The target was an SH3 domain-containing protein from Sphingomonadales, possibly one domain of it, and the binder was an antibody Fv. All structures and effects described here came from computational prediction, and none was confirmed by experiment. Residues are numbered sequentially along each chain, not by an antibody convention.

Target sequence: MTAPPQSFMLCGPTAKKAHATLPARGDLAHIGLAGIIFAPYYAIPMPHRARKGSTISVAADPEAAACGQLAASDVFDVLDIAGDWAWGGTPCGQTGYVPAALLEPLS

Starting design: VH: DVQLQESGPSLVKPSQTLSLTCSVTGDSISTGQWSWIRKFPGNRLEYMGYVLIRDDTFYNPSLKSRISITRDTSKNQYYLDLNSVTTEDTATYYCANQQKDYWGQGTLVTVSA VL: DIVLTQSPATLSVTPGNSVSLSCRASQSIGNFLHWYQQKSHESPRLLIKAASTRISGIPSRFSGSGSGTDFTLSINSVETEDFGMYFCQQIDDLLRTFGGGTKLEIK

Predicted complex (target, then binder):
Amino acid sequence: MTAPPQSFMLCGPTAKKAHATLPARGDLAHIGLAGIIFAPYYAIPMPHRARKGSTISVAADPEAAACGQLAASDVFDVLDIAGDWAWGGTPCGQTGYVPAALLEPLS
Amino acid sequence: DVQLQESGPSLVKPSQTLSLTCSVTGDSISTGQWSWIRKFPGNRLEYMGYVLIRDDTFYNPSLKSRISITRDTSKNQYYLDLNSVTTEDTATYYCANQQKDYWGQGTLVTVSA
Amino acid sequence: DIVLTQSPATLSVTPGNSVSLSCRASQSIGNFLHWYQQKSHESPRLLIKAASTRISGIPSRFSGSGSGTDFTLSINSVETEDFGMYFCQQIDDLLRTFGGGTKLEIK
Repeated sequence: MTAPPQSFMLCGPTAKKAHATLPARGDLAHIGLAGIIFAPYYAIPMPHRARKGSTISVAADPEAAACGQLAASDVFDVLDIAGDWAWGGTPCGQTGYVPAALLEPLS
Repeated sequence: DVQLQESGPSLVKPSQTLSLTCSVTGDSISTGQWSWIRKFPGNRLEYMGYVLIRDDTFYNPSLKSRISITRDTSKNQYYLDLNSVTTEDTATYYCANQQKDYWGQGTLVTVSA
Repeated sequence: DIVLTQSPATLSVTPGNSVSLSCRASQSIGNFLHWYQQKSHESPRLLIKAASTRISGIPSRFSGSGSGTDFTLSINSVETEDFGMYFCQQIDDLLRTFGGGTKLEIK
């Protein structure tokens, strides 16, 4: 699902269609989308756990619009880390940016 | 132009529910983070909570048993309900989207017998 | 909760002079701090986001600095329109706590 460049996908209460909700942005997509959509690069998700609650943002900016949220101990699958920000998605399909310091790797 | 306007009672009796409406014009509340913030006498600001897409919410833990923030995207409005108020809930209440620096003008609500 | 302590509570200044306002956090918040101005009978206005990024339209005499726990808002050559309340707010946590404020008043 790479319509015109987008840095996130909106999450909904749909438990089905995990592939349709996998993270994709203009330059990078989840490895599970290989062969489904074209992206310049694909990444294997690296599971992380949130140390505390945070919003999930549409851009790497503290005041970018919130498009989701994490509670403490929620899983976030990281596809990219640059500077202070991580980009990825939740198991429910919420996609976006969170502060990198929020996250700790799952073994 | 985007405008946020608080509406509701200016006087509420102790133990009642304080209910406020934020009416938003010029932008849609279907996305974004739509908050309630209050300012007490003495200029102390308190973040109360927000509602997001999919009606996800966050509430200040100090208010969690008493607060509800909901929205109606068809009316482009979102709401604050604060139960069991006391005189310590007297404050100016603002609706806001801080990410876009949208603020209502604020409404003073006095809780008094 | 993350506590923000602003000092001084009141700062009296003659227009034309420069001032600095302090905000200290009870734990490290990186650069996730905003500065707001609120004049009498007005809503808050965002001046500085992310500790140091001035919002478009804000005069260059305003600047922010700091990271971690110690933050400063500087106003070079204060103008009469600058008098009012200044609040810091942290956005590192979902509970976006505010400092107690500094009142900037004419000397």

The starting design sat over the target's D61–A66 loop. Light-chain F32, A50 and I91 surrounded target P62, with F32 also reaching target W85 and P99. Target E63 formed hydrogen bonds with heavy-chain Q99 and light-chain H34, and a salt bridge with light-chain R96. Light-chain K49 and D92 paired with target D61 and K52, respectively, while light-chain L94 lay against target G53–T55. Heavy-chain CDR-H2 met target G68, Q69 and Q94. Each round edited the working design, meaning the best obtained up to that point.

## Round 1

Heavy-chain I53Y and light-chain D93P made predicted binding far weaker, and both were discarded. The isoleucine had only grazed target C67, and the aspartate target K52 and G53. The variant could not be placed reliably, and such light contacts do not explain the loss. Proline may have distorted CDR-L3, or tyrosine may have been too bulky.

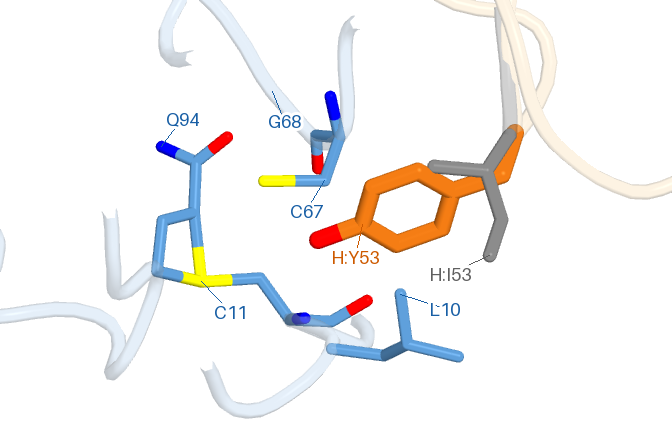
Heavy-chain I53Y overlaid on the earlier pose near target C67 and G68, with the old side chain in gray, the new in orange and target residues in blue. The close-ups each come from a single predicted structure, whose polar contacts are dashed; the description keeps to bonds found in a majority of the models.

## Round 2

Light-chain D92L raised predicted affinity and entered the working design. This CDR-L3 aspartate had formed a salt bridge and a backbone hydrogen bond with target K52, whereas leucine packed against target P99 and L102. Covering that nonpolar patch apparently outweighed the lost charge pair. Elsewhere, light-chain F32 gained contact with target D84, and heavy-chain R54 lost its hydrogen bond to target Q94.

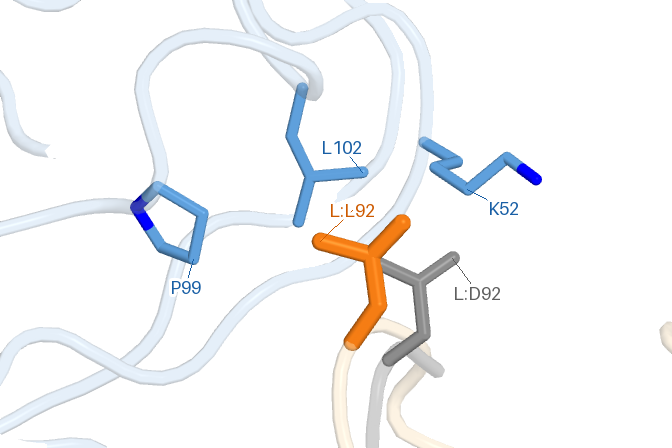
Light-chain D92L with target K52, P99 and L102.

## Round 3

With light-chain N31G and I91V, the modelled interaction got stronger, and both were carried forward. In CDR-L1, N31 had scarcely reached target D84, but G31 hydrogen-bonded to it through the backbone. V91 kept the isoleucine's contact with target P62, while light-chain H34 gained packing on P62 and R96 a hydrogen bond to its backbone. Smaller residues may have let the loops settle closer, though neither edit was tested alone.

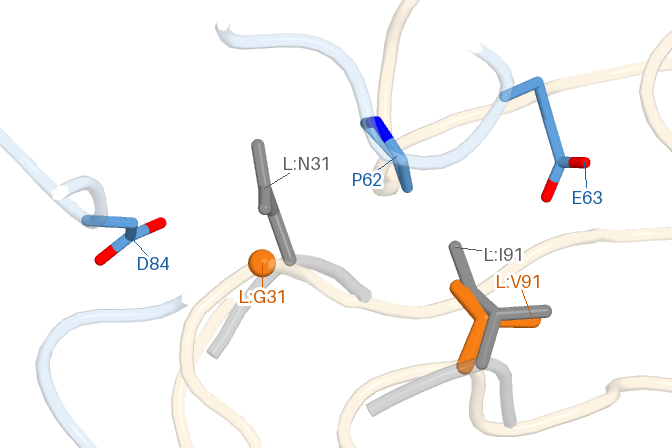
Light-chain I91V and N31G with target P62, E63 and D84.

## Round 4

The variant carrying heavy-chain Q99N and light-chain L92W was predicted to bind much more weakly and was set aside. No dependable pose emerged. The shorter asparagine may have failed to reproduce the CDR-H3 glutamine's hydrogen bonds to target E63, or tryptophan may have overfilled the leucine's place beside target P99 and L102.

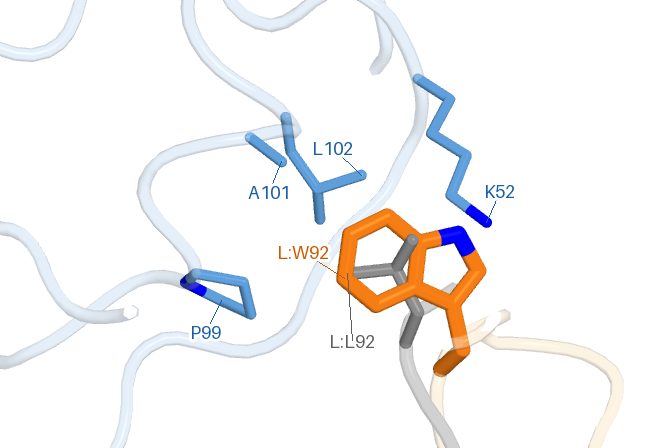
Light-chain L92W with target K52, P99, A101 and L102.

## Round 5

Heavy-chain D56N left predicted affinity essentially unchanged and was not adopted. Both side chains merely brushed target Q69 from CDR-H2, suggesting that the negative charge mattered little here.

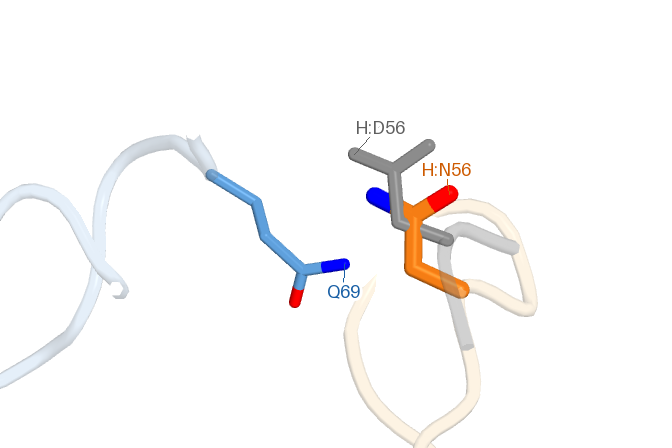
Heavy-chain D56N beside target Q69.

## Round 6

Light-chain G30Y and F32L were together expected to hurt binding, so the working design stood. Y30 reached target A101, where glycine had only skimmed target D84. However, L32 retained just P62 and P99 of the phenylalanine's target partners, losing D84 and W85, and the bond from light-chain G31 to D84 disappeared. The broad aromatic ring probably covered this surface better, although the tyrosine could also have disturbed the loop.

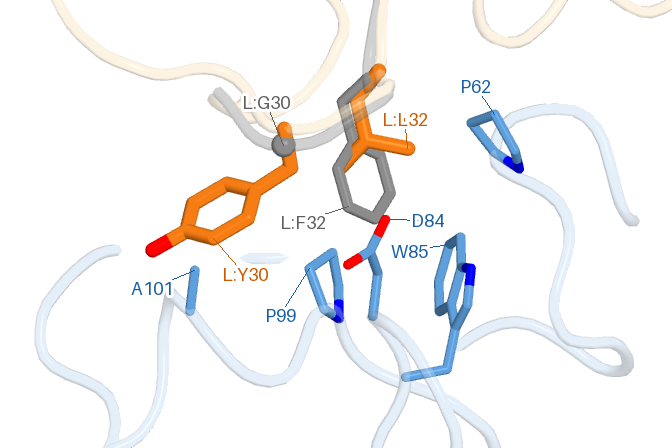
Light-chain F32L and G30Y with target P62, D84, W85, P99 and A101.

## Round 7

Predicted binding held steady with heavy-chain R54V and light-chain L92I, and neither was kept. Isoleucine packed on target P99 and L102 as leucine had, consistent with a patch that accepts either aliphatic shape. Valine gave up the hydrogen bond that R54 by then made to the target C67 backbone, while heavy-chain I53 gained packing on C67.

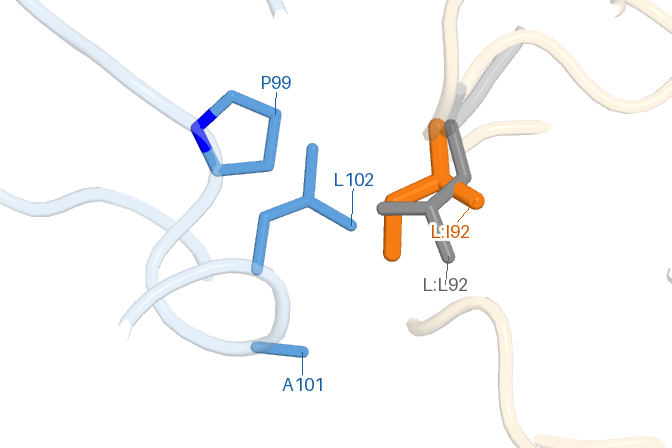
Light-chain L92I with target P99, A101 and L102.

## Round 8

Heavy-chain Q99Y and light-chain K49R lowered predicted affinity and were dropped. Tyrosine lay along target E63, A64 and A65 without the glutamine's hydrogen bonds to E63. Arginine preserved the framework salt bridge to target D61 and also touched E63. Light-chain R96, however, lost its bonds to both target E63 and the P62 backbone. The added packing seemingly could not replace this polar network.

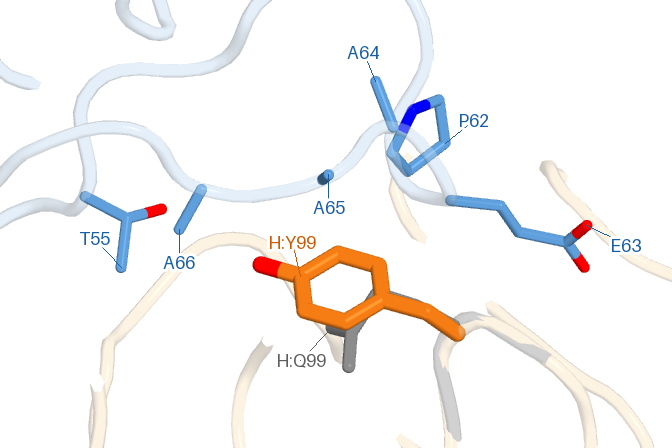
Heavy-chain Q99Y with target T55 and P62–A66.

## Round 9

The modelled interaction became far weaker with heavy-chain Q33Y and light-chain L92D, which were rejected. The binding arrangement was too uncertain to interpret. Restoring aspartate removed the leucine that covered target P99 and L102, a plausible cost given round 2. Tyrosine in CDR-H1, where glutamine had only lightly met target T55 and A66, may have added to it.

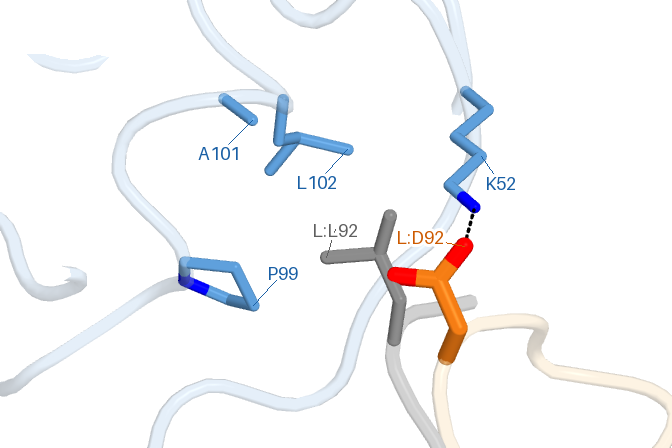
Light-chain L92D with target K52, P99, A101 and L102.

## Round 10

Heavy-chain I53N with light-chain L92E gave much lower predicted affinity and was not retained. Like the isoleucine before it, N53 stayed marginal, near target A66 and C67. E92 still touched target L102 but lost P99 and formed no salt bridge with target K52. An unpaired charge against a nonpolar patch was a likely cause, though the edits were not separated.

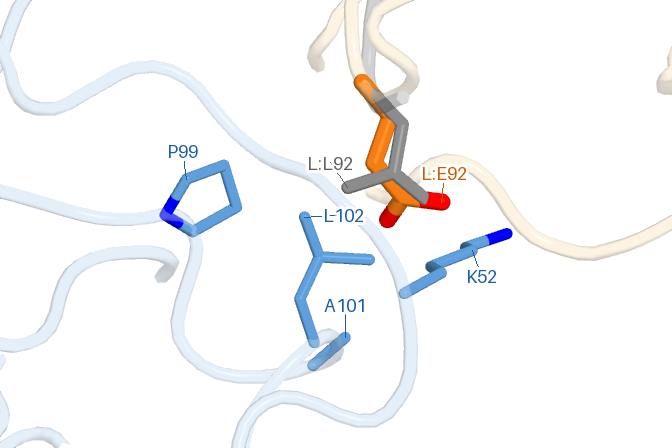
Light-chain L92E with target K52, P99, A101 and L102.

## Round 11

After heavy-chain R54Y and D56V, the design was predicted to bind more weakly, and the pair was abandoned. Y54 found no stable partner in place of the arginine's bond to the target C67 backbone, while V56 packed more closely on target Q69 than aspartate had. That bond had been lost without a net penalty in round 7, so the contacts did not clearly explain the decline.

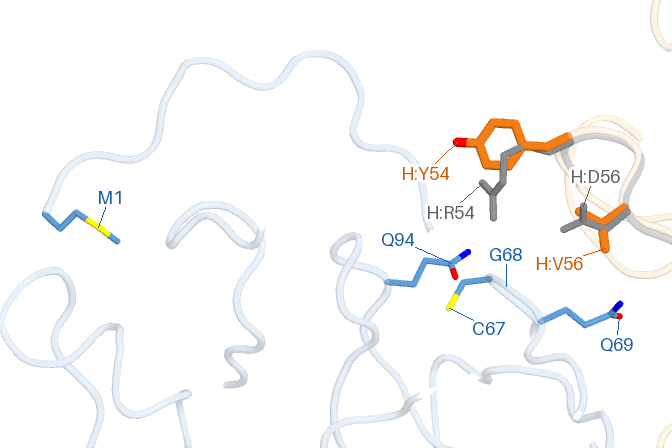
Heavy-chain R54Y and D56V with target C67, G68, Q69 and Q94.

## Round 12

Combining heavy-chain I53R with light-chain L92T made predicted binding far weaker, leaving the working design as it was. The model settled on no trustworthy pose. Threonine offered less nonpolar surface than leucine to target P99 and L102, and arginine introduced a long, charged side chain near target C67. Either could have been responsible.

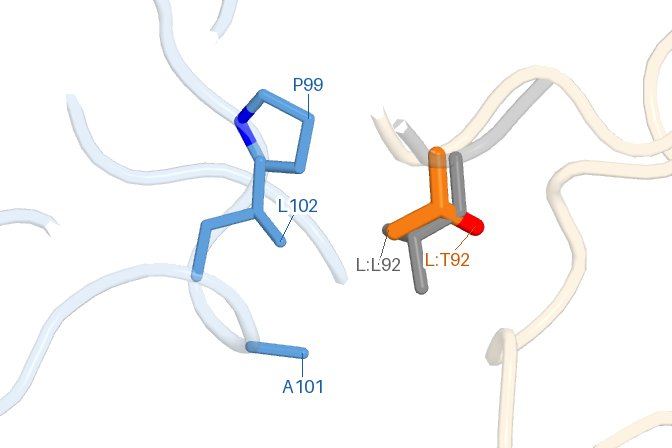
Light-chain L92T with target P99, A101 and L102.

## Round 13

Light-chain L92K alone sharply lowered predicted affinity and was discarded. Although no reliable pose was obtained, this single edit tied the loss to position 92. Lysine presumably suited the hydrophobic target residues P99 and L102 poorly, and nearby target K52 may have repelled it.

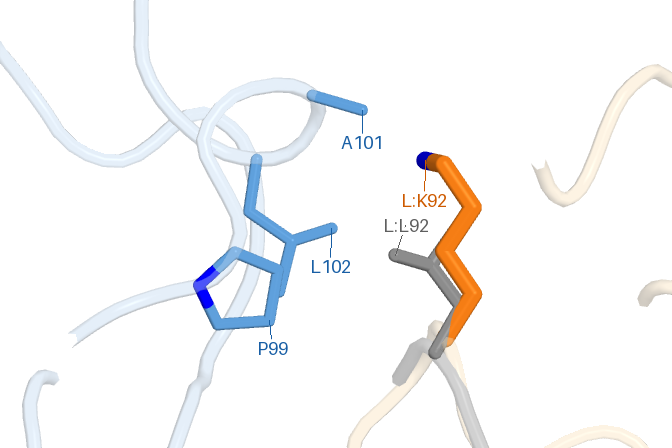
Light-chain L92K overlaid on the earlier pose, with target P99, A101 and L102.

## Round 14

Heavy-chain L52W and D56Y strengthened the modelled interaction, and both joined the working design. L52 had by then packed only on target A66, whereas tryptophan spanned A66, G68 and Q69. Y56 exchanged the aspartate's faint contact with Q69 for packing on target F8. The pose shifted: light-chain L92 also reached target A101, and heavy-chain Q99 traded one hydrogen bond to target E63 for one to the A64 backbone. Broader coverage by the two rings probably helped, but their individual shares were unresolved.

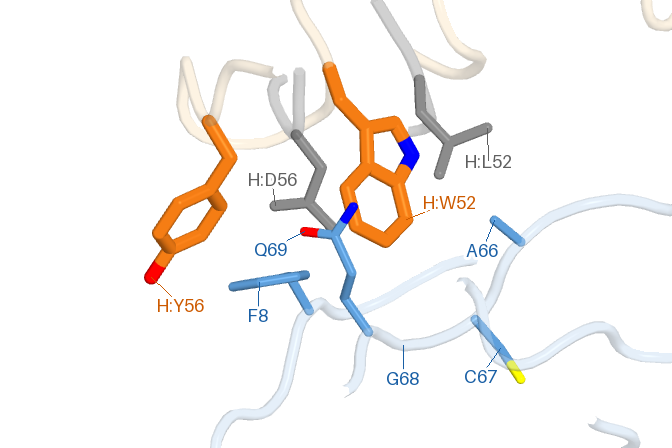
Heavy-chain L52W and D56Y with target F8 and A66–Q69.

## Round 15

Predicted affinity fell steeply with light-chain L94Q and R96A, and neither was taken further. The variant lacked a credible pose. Alanine could not supply the arginine's salt bridge to target E63 or its hydrogen bond to the P62 backbone, and glutamine put a polar group where leucine had rested on target G53 and S54. Both losses may have contributed.

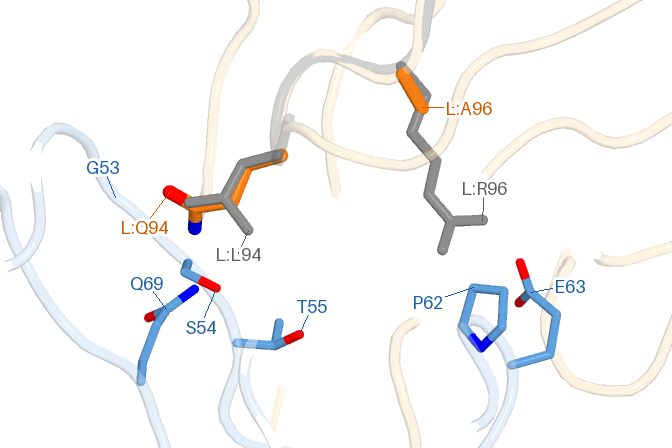
Light-chain L94Q and R96A overlaid on the earlier pose, with target G53–T55, P62 and E63.

## Round 16

Heavy-chain R54E and light-chain L92N were jointly expected to hurt binding severely and were rejected. Their contacts could not be assigned with confidence. R54 had been only loosely near target S7 and F8, while L92 had covered target P99, A101 and L102. The polar asparagine therefore seemed the likelier cause, though the charge reversal could not be excluded.

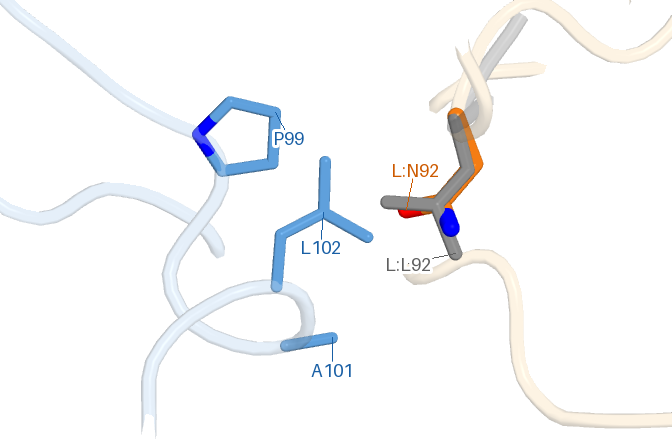
Light-chain L92N with target P99, A101 and L102.

## Round 17

Heavy-chain R54Y, this time alone, made no appreciable difference to predicted binding and was not kept. Tyrosine packed on target F8, which arginine had hardly reached, and heavy-chain Y56 gained contact with target L10. Heavy-chain Y50 meanwhile lost its hydrogen bond to target Q69, possibly offsetting these gains.

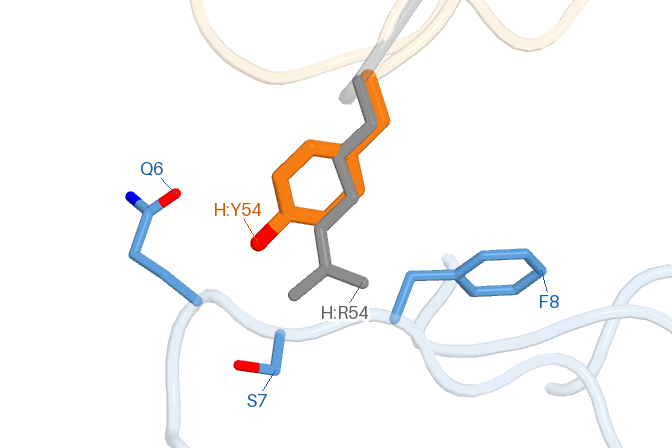
Heavy-chain R54Y with target Q6, S7 and F8.

## Round 18

With light-chain V91N and D93N, the modelled interaction was much weaker, and the working design was retained. No convincing placement was found. The first edit put a polar amide where valine had packed on target P62, and the second removed the charge behind a salt bridge that D93 now made with target K52. Either change could account for the result.

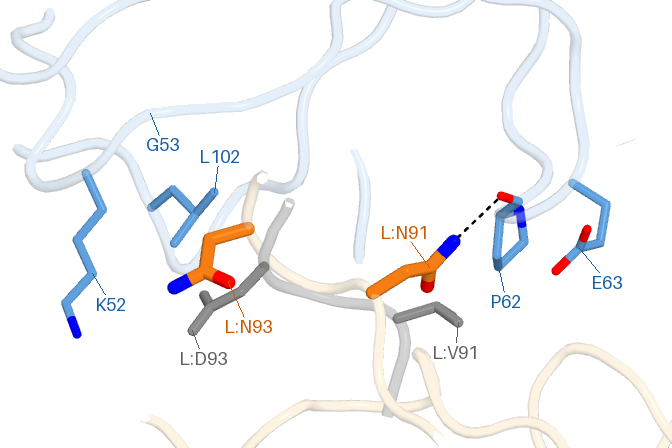
Light-chain V91N and D93N with target K52, G53, P62, E63 and L102.

## Final design and target preferences

The best design was that of round 14, carrying heavy-chain L52W and D56Y with light-chain N31G, I91V and D92L. It was predicted to bind far more tightly than the starting design, with a confidently modelled interface.

Final design: VH: DVQLQESGPSLVKPSQTLSLTCSVTGDSISTGQWSWIRKFPGNRLEYMGYVWIRDYTFYNPSLKSRISITRDTSKNQYYLDLNSVTTEDTATYYCANQQKDYWGQGTLVTVSA VL: DIVLTQSPATLSVTPGNSVSLSCRASQSIGGFLHWYQQKSHESPRLLIKAASTRISGIPSRFSGSGSGTDFTLSINSVETEDFGMYFCQQVLDLLRTFGGGTKLEIK

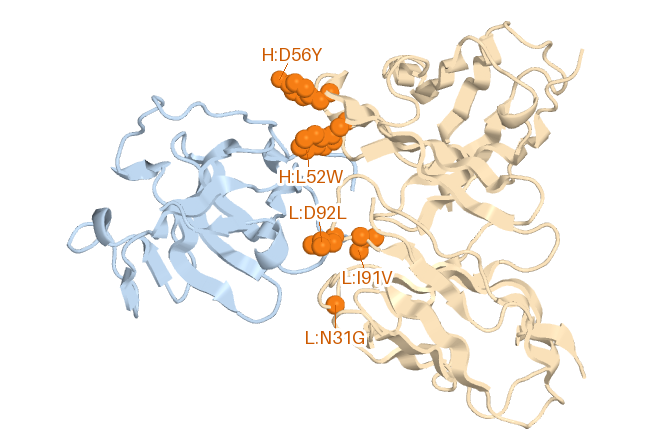
The whole final complex, with the target in pale blue, the binder in pale orange and side chains differing from the start as orange spheres.

The predictions most clearly favored a medium-sized aliphatic residue, leucine or isoleucine, at light-chain 92, against the target's P99, A101 and L102 patch. Aspartate and lysine were inferior there, and pairs containing glutamate, threonine, asparagine or tryptophan fared poorly.

Other preferences rested on paired edits or persistent contacts and were less certain. Around target P62, the predictions favored nonpolar packing from light-chain V91 and aromatic F32, with G31 presenting its backbone to target D84. Target E63 was best served by light-chain R96 and H34 and heavy-chain Q99, flanked by salt bridges from light-chain K49 to target D61 and from light-chain D93 to target K52. Light-chain L94 covered target G53 and S54. On the heavy-chain side, aromatic W52 and Y56 suited target A66, G68, Q69 and F8, with Y50 hydrogen-bonding to Q69, while position 54 tolerated some variation. The changes to avoid were polar or charged groups on the nonpolar patches, loss of the light-chain F32 ring, and packing gained at the expense of the bonds around target E63.